# A nanobody on the helices and strands of a MarR family regulator

The surface that this nanobody covered on its target, a MarR family transcriptional regulator from Burkholderiales, ran from a group of helices onto neighbouring strands and loops. It mixed aliphatic and aromatic side chains with basic ones.

Target sequence: MKEAFIRFLNLKNTLAIKADWLDLTSMQLLEICMVRSDAGQRLTITEAMGLTHVASPATIHRKLFQLLDAGYVTFEYESNNRRTKYLTPTAKSDEHFAKLGTLLLQSAT

Starting nanobody: QVQLVESGGGLAKPGGSLRLSCVATGTIFKLNFMGWYRQAPGKDRELVAEIATGGAINYADSVKGRFTISRDDAKNAVYLQMSDLKSEDTAVYYCNILEFTVVGGRPAEFDYWGQGTRVTVSS

Computed backbone of the complex, before any changes:
Amino acid sequence: MKEAFIRFLNLKNTLAIKADWLDLTSMQLLEICMVRSDAGQRLTITEAMGLTHVASPATIHRKLFQLLDAGYVTFEYESNNRRTKYLTPTAKSDEHFAKLGTLLLQSAT
Amino acid sequence: QVQLVESGGGLAKPGGSLRLSCVATGTIFKLNFMGWYRQAPGKDRELVAEIATGGAINYADSVKGRFTISRDDAKNAVYLQMSDLKSEDTAVYYCNILEFTVVGGRPAEFDYWGQGTRVTVSS
Repeated sequence: MKEAFIRFLNLKNTLAIKADWLDLTSMQLLEICMVRSDAGQRLTITEAMGLTHVASPATIHRKLFQLLDAGYVTFEYESNNRRTKYLTPTAKSDEHFAKLGTLLLQSAT
Repeated sequence: QVQLVESGGGLAKPGGSLRLSCVATGTIFKLNFMGWYRQAPGKDRELVAEIATGGAINYADSVKGRFTISRDDAKNAVYLQMSDLKSEDTAVYYCNILEFTVVGGRPAEFDYWGQGTRVTVSS
């Protein structure tokens, strides 16, 4: 199974070179955002800034702006609670992770 | 200290137009949401329109297609162009800025409100 993962890492690194890849911390935040959104438990702005295992709050604040500016995330809220702001992946993020999913299947042989 | 100054309210006829303006002092624009809320007599304050850093916009269903929100970050301003006004639009309109930032190494939220500008729509 190690060989399949190594193949995936090599293909993933090639995709990152071709994409508008900002940095590893920004992409880690996007991955968390995607997983939470898929689980129906969207990440709030305040919650994201509290992910101290990823980076300091100040660093996360800057990386969230980078993800917004690059078009990977947007803000959403519920109609009955407009004060809570959720981070939602965009179609650009969906396309990026769909490409990763293809590479993952290719790596499994 | 952030202060919000609204202008542009007043009296309009049904089908008319008004443009609301709000200028903020002392705001540091990073992750923030600028918007307009309104409150009619005897009702709760409700969102009208909101525009985020990066340009994402949200409208209340009752104003979609009639109102347009925009922001000017160089002037620290947010605008609401109101068209096809209806009597149901009569309310006090409040400018709002919600800012997400860091203070003392910790996440912080700051919620700023204007004093309101009255809009009256009557025949």

All structures and outcomes here were computed, and none had experimental support. Numbering ran sequentially along each chain, without an antibody scheme. Each round altered the best nanobody so far, called the reference.

## The central patch and its neighbours

Round 1 changed Phe33 to Ile and Gly54 to Ala. Phe33, in CDR1, had rested against the target's Ile45, Phe75 and Lys85, while Gly54, in CDR2, had grazed its Leu68. With these substitutions, predicted binding appeared greatly diminished, and no reliable complex emerged. Isoleucine may have covered the patch less well than a flat ring, though the changes were not separated.

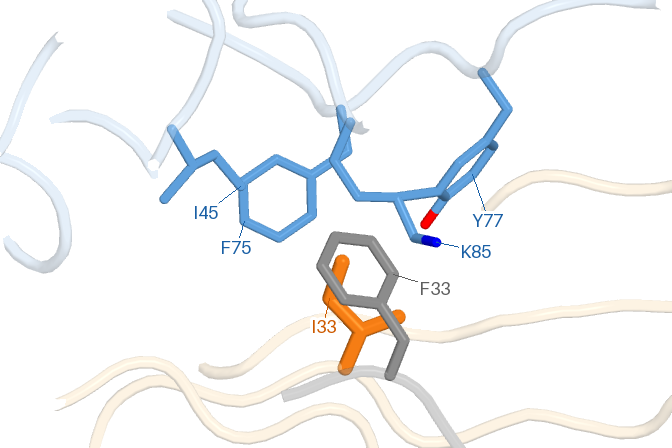
Phe33 to Ile beside target Ile45, Phe75, Tyr77 and Lys85, with the old side chain gray, the new one orange and target residues blue. Dashes in these pictures mark polar contacts in a single prediction; the text follows the consensus of the predictions, so the two can differ.

Round 2 combined Phe29 to Asp, Gly55 to Arg and Leu98 to Asn. Only Leu98, in CDR3, had made steady contact, with the target's Lys85. The predicted outcome for engagement was an improvement, and this variant became the reference. Asp29 hydrogen-bonded to target His61 and Asn98 to target Lys85, while Arg55 found no lasting partner. The binder's Tyr37 and Glu50 also gained hydrogen bonds, to target Arg83 and Tyr77 respectively. Better polar pairing probably helped, but no single substitution could be credited.

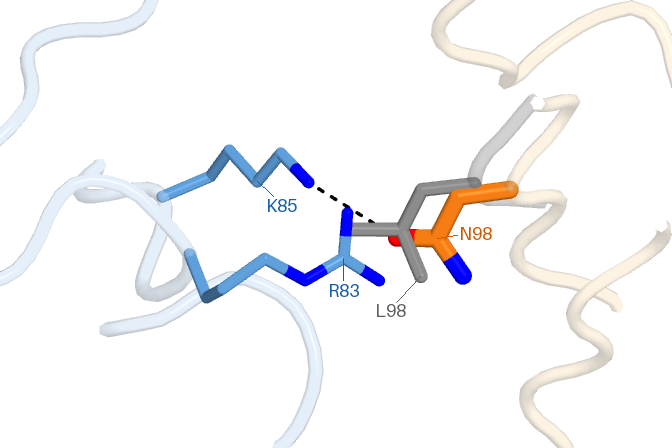
Leu98 to Asn beside target Arg83 and Lys85.

Round 3 changed Leu31 to Trp and Phe100 to Asn. Leu31 had touched the target's His61, while Phe100 had lain against its Ile45 and bonded to His61 through the backbone. Judged against the reference, the modelled hold was far looser, with no dependable pose. Crowding by tryptophan or the loss of a nonpolar ring could have been responsible.

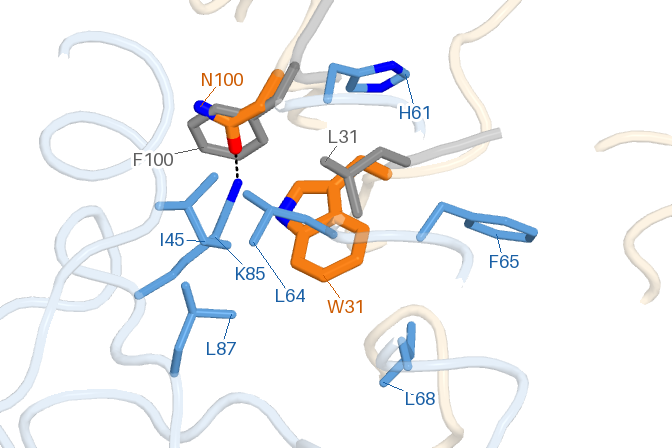
Leu31 to Trp and Phe100 to Asn near target Ile45, His61, Leu64 and Phe65.

## The helical face

Round 4 changed Thr101 to Glu, at a CDR3 position that had only brushed the target's Met49 and His61. The model suggested that this left affinity lower than before. Glutamate made the same faint contacts, while the binder's Tyr37, Asn58 and Asn96 lost interactions around target Arg82 and Arg83. The local contacts did not explain those distant losses.

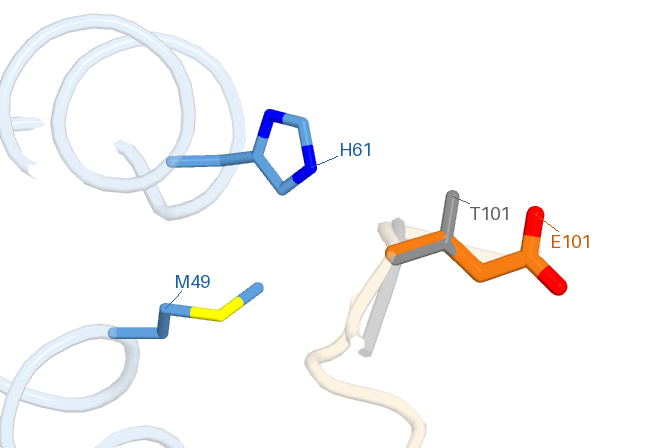
Thr101 to Glu beside target Met49 and His61.

Round 5 changed Lys30 to Tyr and Thr53 to Lys. Both original residues had touched the target's Phe65, and Thr53 also its Leu68. With this pair included, the binder was expected to fall far short of the reference, and it could not be placed with confidence. A long, charged lysine may have suited that nonpolar spot poorly, although the tyrosine could also have interfered.

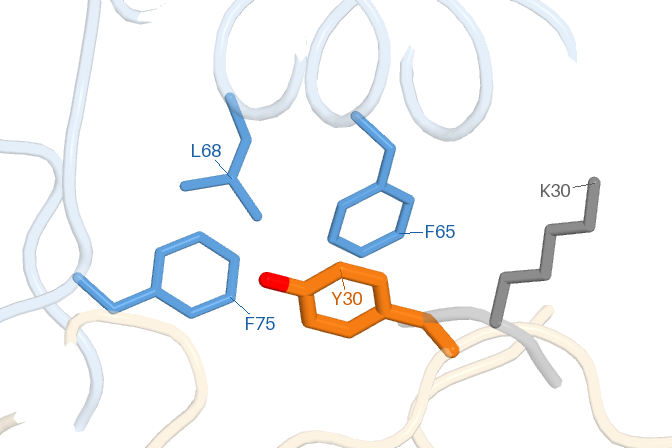
Lys30 to Tyr near target Phe65, Leu68 and Phe75.

Round 6 combined Thr53 to Gly, Asn96 to Phe and Pro107 to Leu. Thr53 had met the target's Phe65 and Leu68, Asn96 had hydrogen-bonded to its Arg83, and Pro107 had sat against its Met49 and Pro57. In their presence, computed binding appeared sharply diminished, and the pose was uncertain. Glycine offered no side chain for packing and phenylalanine no polar group for arginine, so several causes were plausible.

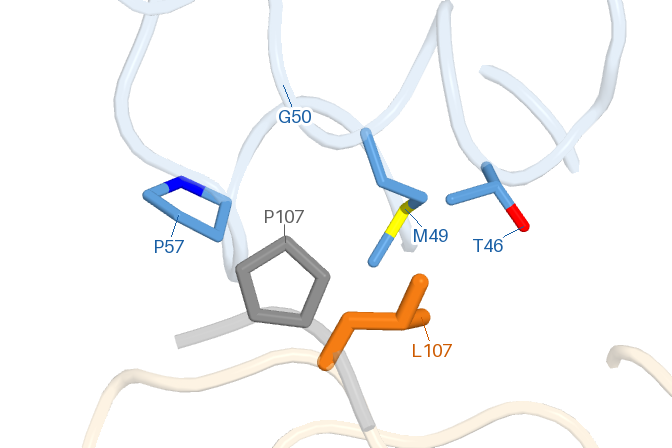
Pro107 to Leu beside target Thr46, Met49, Gly50 and Pro57.

## The strand face and the flanking loops

Round 7 changed Phe33 to Gln and Glu50 to Trp. Phe33 had covered the target's Ile45, Phe75, Tyr77 and Lys85, while Glu50 had hydrogen-bonded to that tyrosine and formed a salt bridge with that lysine. The predicted result was a large loss, without a credible complex. Removing both a nonpolar cover and the lysine's counter-charge probably undermined the patch.

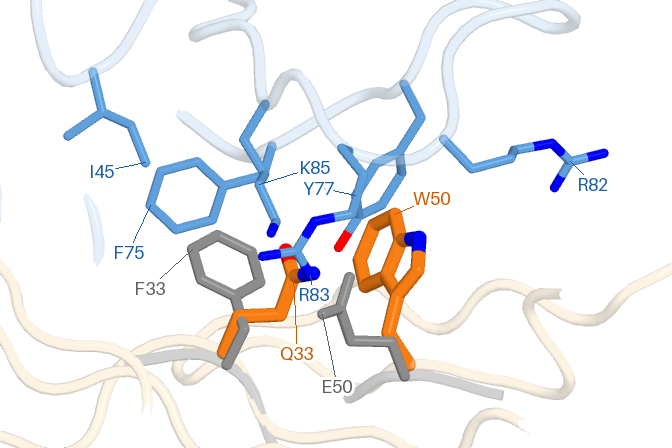
Phe33 to Gln and Glu50 to Trp, laid onto the reference pose near target Ile45, Phe75, Tyr77 and Lys85.

Round 8 brought Asp29 to Thr, Ala52 to Lys and Val102 to Asn. Asp29 had bonded to the target's His61, Ala52 had abutted its Phe75, and Val102 had touched its Pro57. Beside the reference, this variant's modelled hold was much looser, and its placement was unresolved. Lysine may have been too large for alanine's niche, but any of the changes could have contributed.

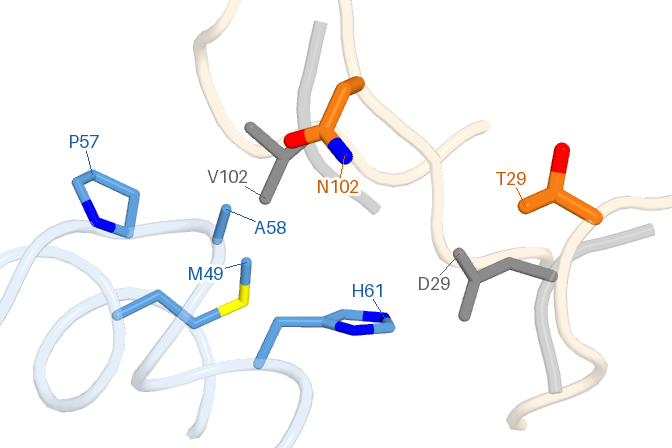
Asp29 to Thr and Val102 to Asn, laid onto the reference pose near target Met49, Pro57, Ala58 and His61.

Round 9 changed Phe33 to Val and Pro107 to Ser. The ring had spanned the target's Ile45, Phe75, Tyr77 and Lys85, and the proline had met its Met49 and Pro57. The model put affinity far lower than before and offered no trustworthy arrangement. Both replacements reduced nonpolar surface, a likely cost.

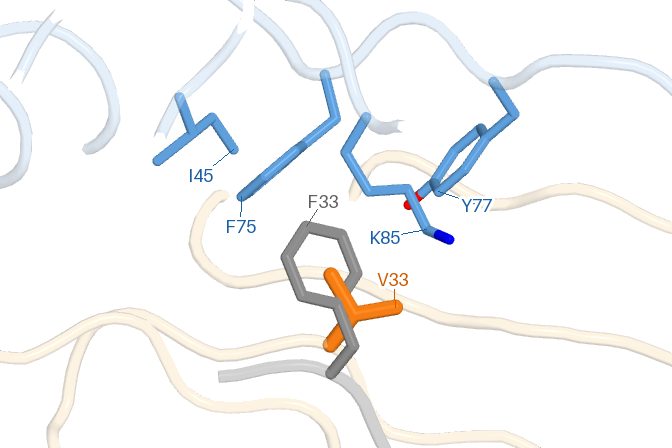
Phe33 to Val beside target Ile45, Phe75, Tyr77 and Lys85.

Round 10 changed Glu50 to Trp and Asp111 to Arg. Glu50 had paired with the target's Lys85 and Tyr77, and Asp111 had formed a salt bridge with its Arg83. Carrying both, the binder was predicted to underperform the reference badly, with no settled pose. The basic patch probably needed acidic partners, and Arg111 may have been repelled.

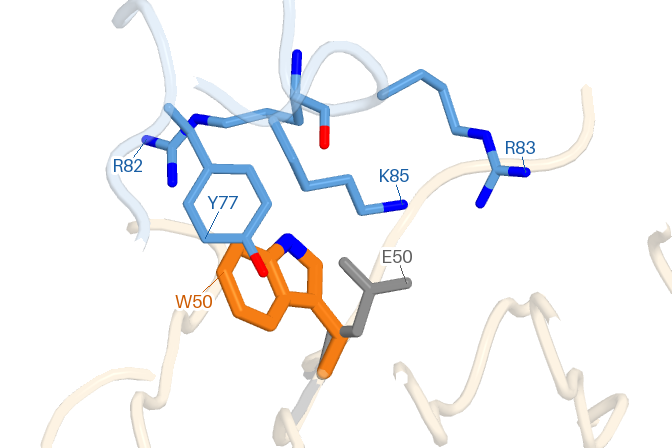
Glu50 to Trp, laid onto the reference pose near target Tyr77, Arg82, Arg83 and Lys85.

## Where helix meets strand

Round 11 changed Leu31 to Asn, where leucine had leaned on the target's His61. In its presence, predicted binding appeared greatly enhanced, and the variant became the reference. The pose shifted: Asn31 touched target His61 and Phe65, while the binder's Phe33 reached Phe65 and its Glu50 reached target Phe75. Asp29 gave up its hydrogen bond to His61. A compact polar residue seemingly let the nanobody seat itself better, consistent with crowding by tryptophan in round 3.

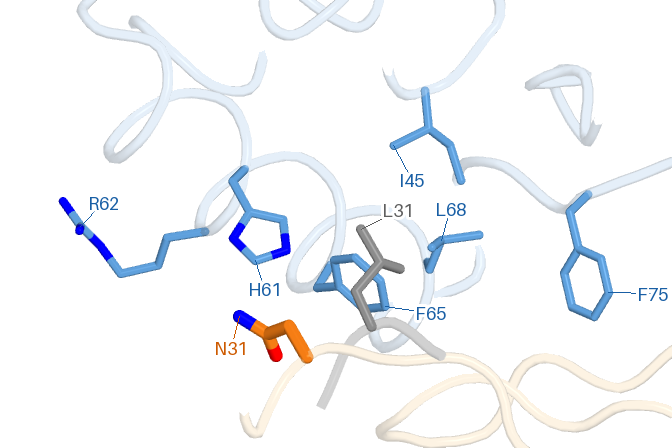
Leu31 to Asn near target His61, Arg62, Phe65 and Leu68.

Round 12 changed Gly54 to Ala and Asn58 to Ile. Gly54 had skimmed the target's Asp69, while Asn58 had lain against its Phe75 and Tyr77 and bonded to the Phe75 backbone. The computed outcome was an improvement, and both were carried into the reference. Ile58 kept the aromatic contacts without the hydrogen bond, and Ala54 had no steady partner. The binder's Asn31 gained a backbone bond to target His61, though its Tyr37 lost target Arg83. Isoleucine plausibly suited the rings better, but its effect was not isolated. Acceptance of Ala54 also pointed to Ile33 as the problem in round 1.

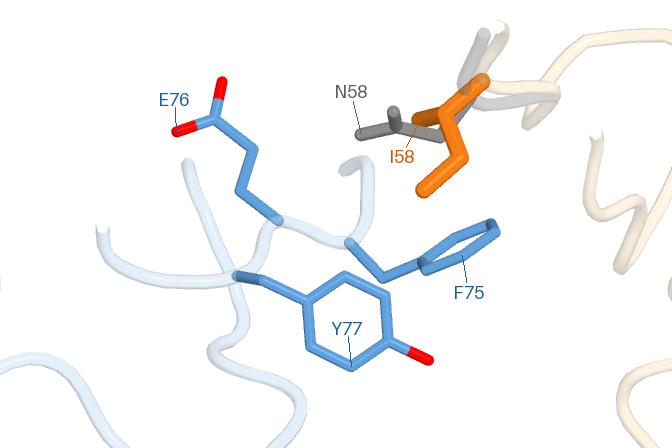
Asn58 to Ile beside target Phe75, Glu76 and Tyr77.

## From the rim to the centre

Round 13 changed Pro107 to Gln, where proline had rested on the target's Met49 and Pro57. The modelled hold was neither firmer nor looser, so the reference stayed. Glutamine kept Met49, left Pro57, and met target Thr46, bonding to its backbone. The exchange apparently balanced, hinting that the accompanying substitutions mattered more in rounds 6 and 9.

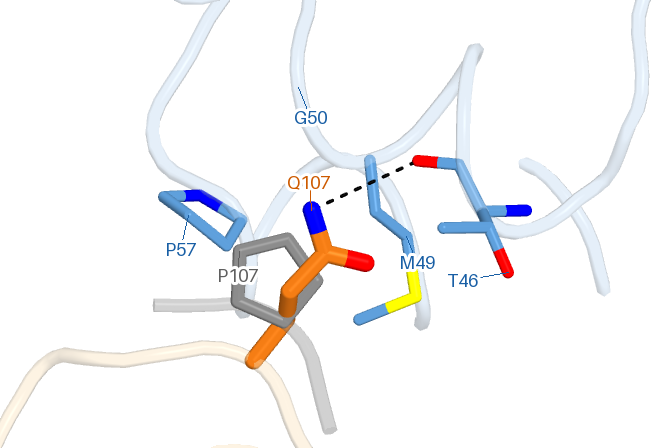
Pro107 to Gln beside target Thr46, Met49, Gly50 and Pro57.

Round 14 changed Asn98 to Tyr and Phe100 to Asn. Asn98 had hydrogen-bonded to the target's Lys85, while Phe100 had touched its Ile45 and Met49 and made a backbone bond to its His61. The model suggested lower affinity than before. Tyr98 lay against target Arg83 and Lys85 without the hydrogen bond, and Asn100 kept Ile45 and His61 but lost Met49. Either loss could have explained the decline.

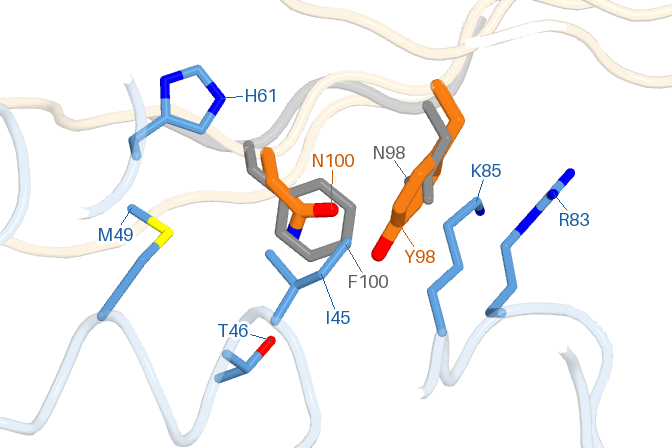
Asn98 to Tyr and Phe100 to Asn near target Ile45, Met49, His61, Arg83 and Lys85.

Round 15 changed Arg55 to Tyr. By then, arginine had come to touch the target's Asp69 and Gly71 and bond to its Ala70 backbone, close to the like charge of its Lys92. With tyrosine, the binder was expected to track the reference closely, and arginine was retained. Tyr55 touched only Gly71, so relief from repulsion may have offset the lost contacts.

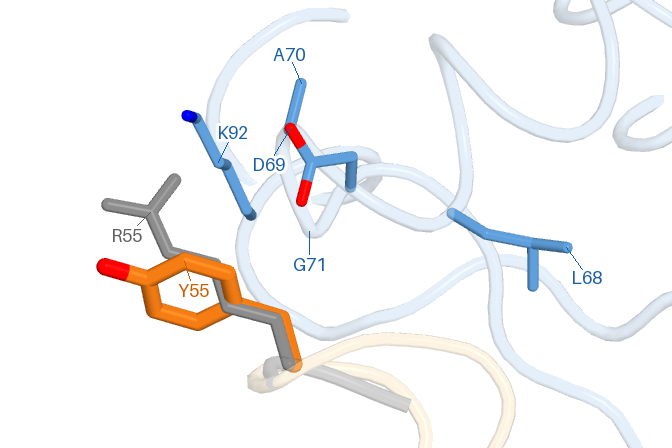
Arg55 to Tyr near target Asp69, Ala70, Gly71 and Lys92.

Round 16 changed Phe33 to Leu, where the ring had bridged the target's Ile45, Phe65, Leu68, Phe75 and Lys85. With this substitution alone, predicted binding appeared greatly diminished. Leucine no longer reached Ile45 or Leu68, and the binder's Glu50 lost its salt bridge to Lys85. Nonpolar character alone seemed insufficient: the site probably needed the ring's breadth, in keeping with the isoleucine, glutamine and valine variants.

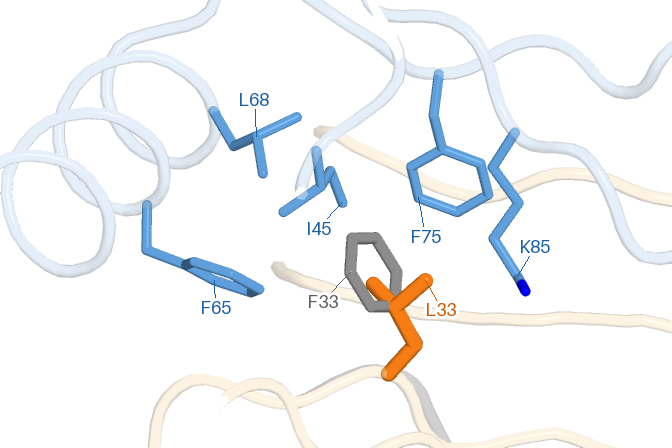
Phe33 to Leu among target Ile45, Phe65, Leu68, Phe75 and Lys85.

## The interface as a whole

The best design came from round 12, with a confidently modelled interface and predicted binding far better than at the start. It carried Phe29 to Asp, Leu31 to Asn, Gly54 to Ala, Gly55 to Arg, Asn58 to Ile and Leu98 to Asn.

Final nanobody: QVQLVESGGGLAKPGGSLRLSCVATGTIDKNNFMGWYRQAPGKDRELVAEIATARAIIYADSVKGRFTISRDDAKNAVYLQMSDLKSEDTAVYYCNINEFTVVGGRPAEFDYWGQGTRVTVSS

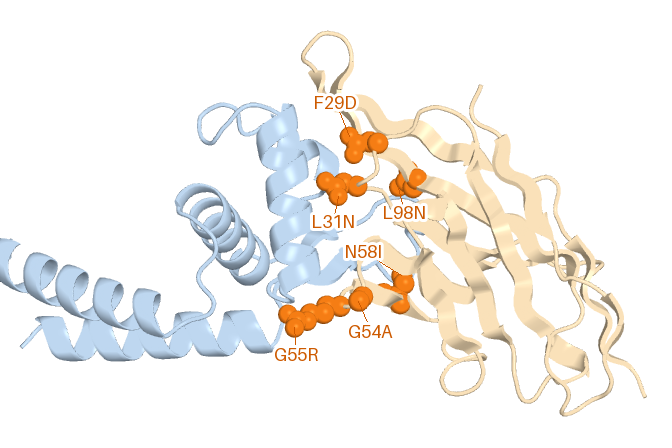
The final complex, with the target pale blue, the binder pale orange and side chains that differ from the start as orange spheres.

The predictions most clearly favored phenylalanine at binder position 33, bridging the target's helices and strand, and a compact polar asparagine at 31, beside target His61 and Phe65. Evidence from combined substitutions supported Glu50 and Asn98 as partners for target Lys85, Ile58 against target Phe75 and Tyr77, small side chains at binder positions 52 and 53, and Phe100 over target Ile45 and Met49. Binder positions 55 and 107 each tolerated an alternative. The predictions disfavored shrinking Phe33, placing glutamate at 101, and combinations that removed acidic partners from the target's basic patch or put lysine against its nonpolar surface.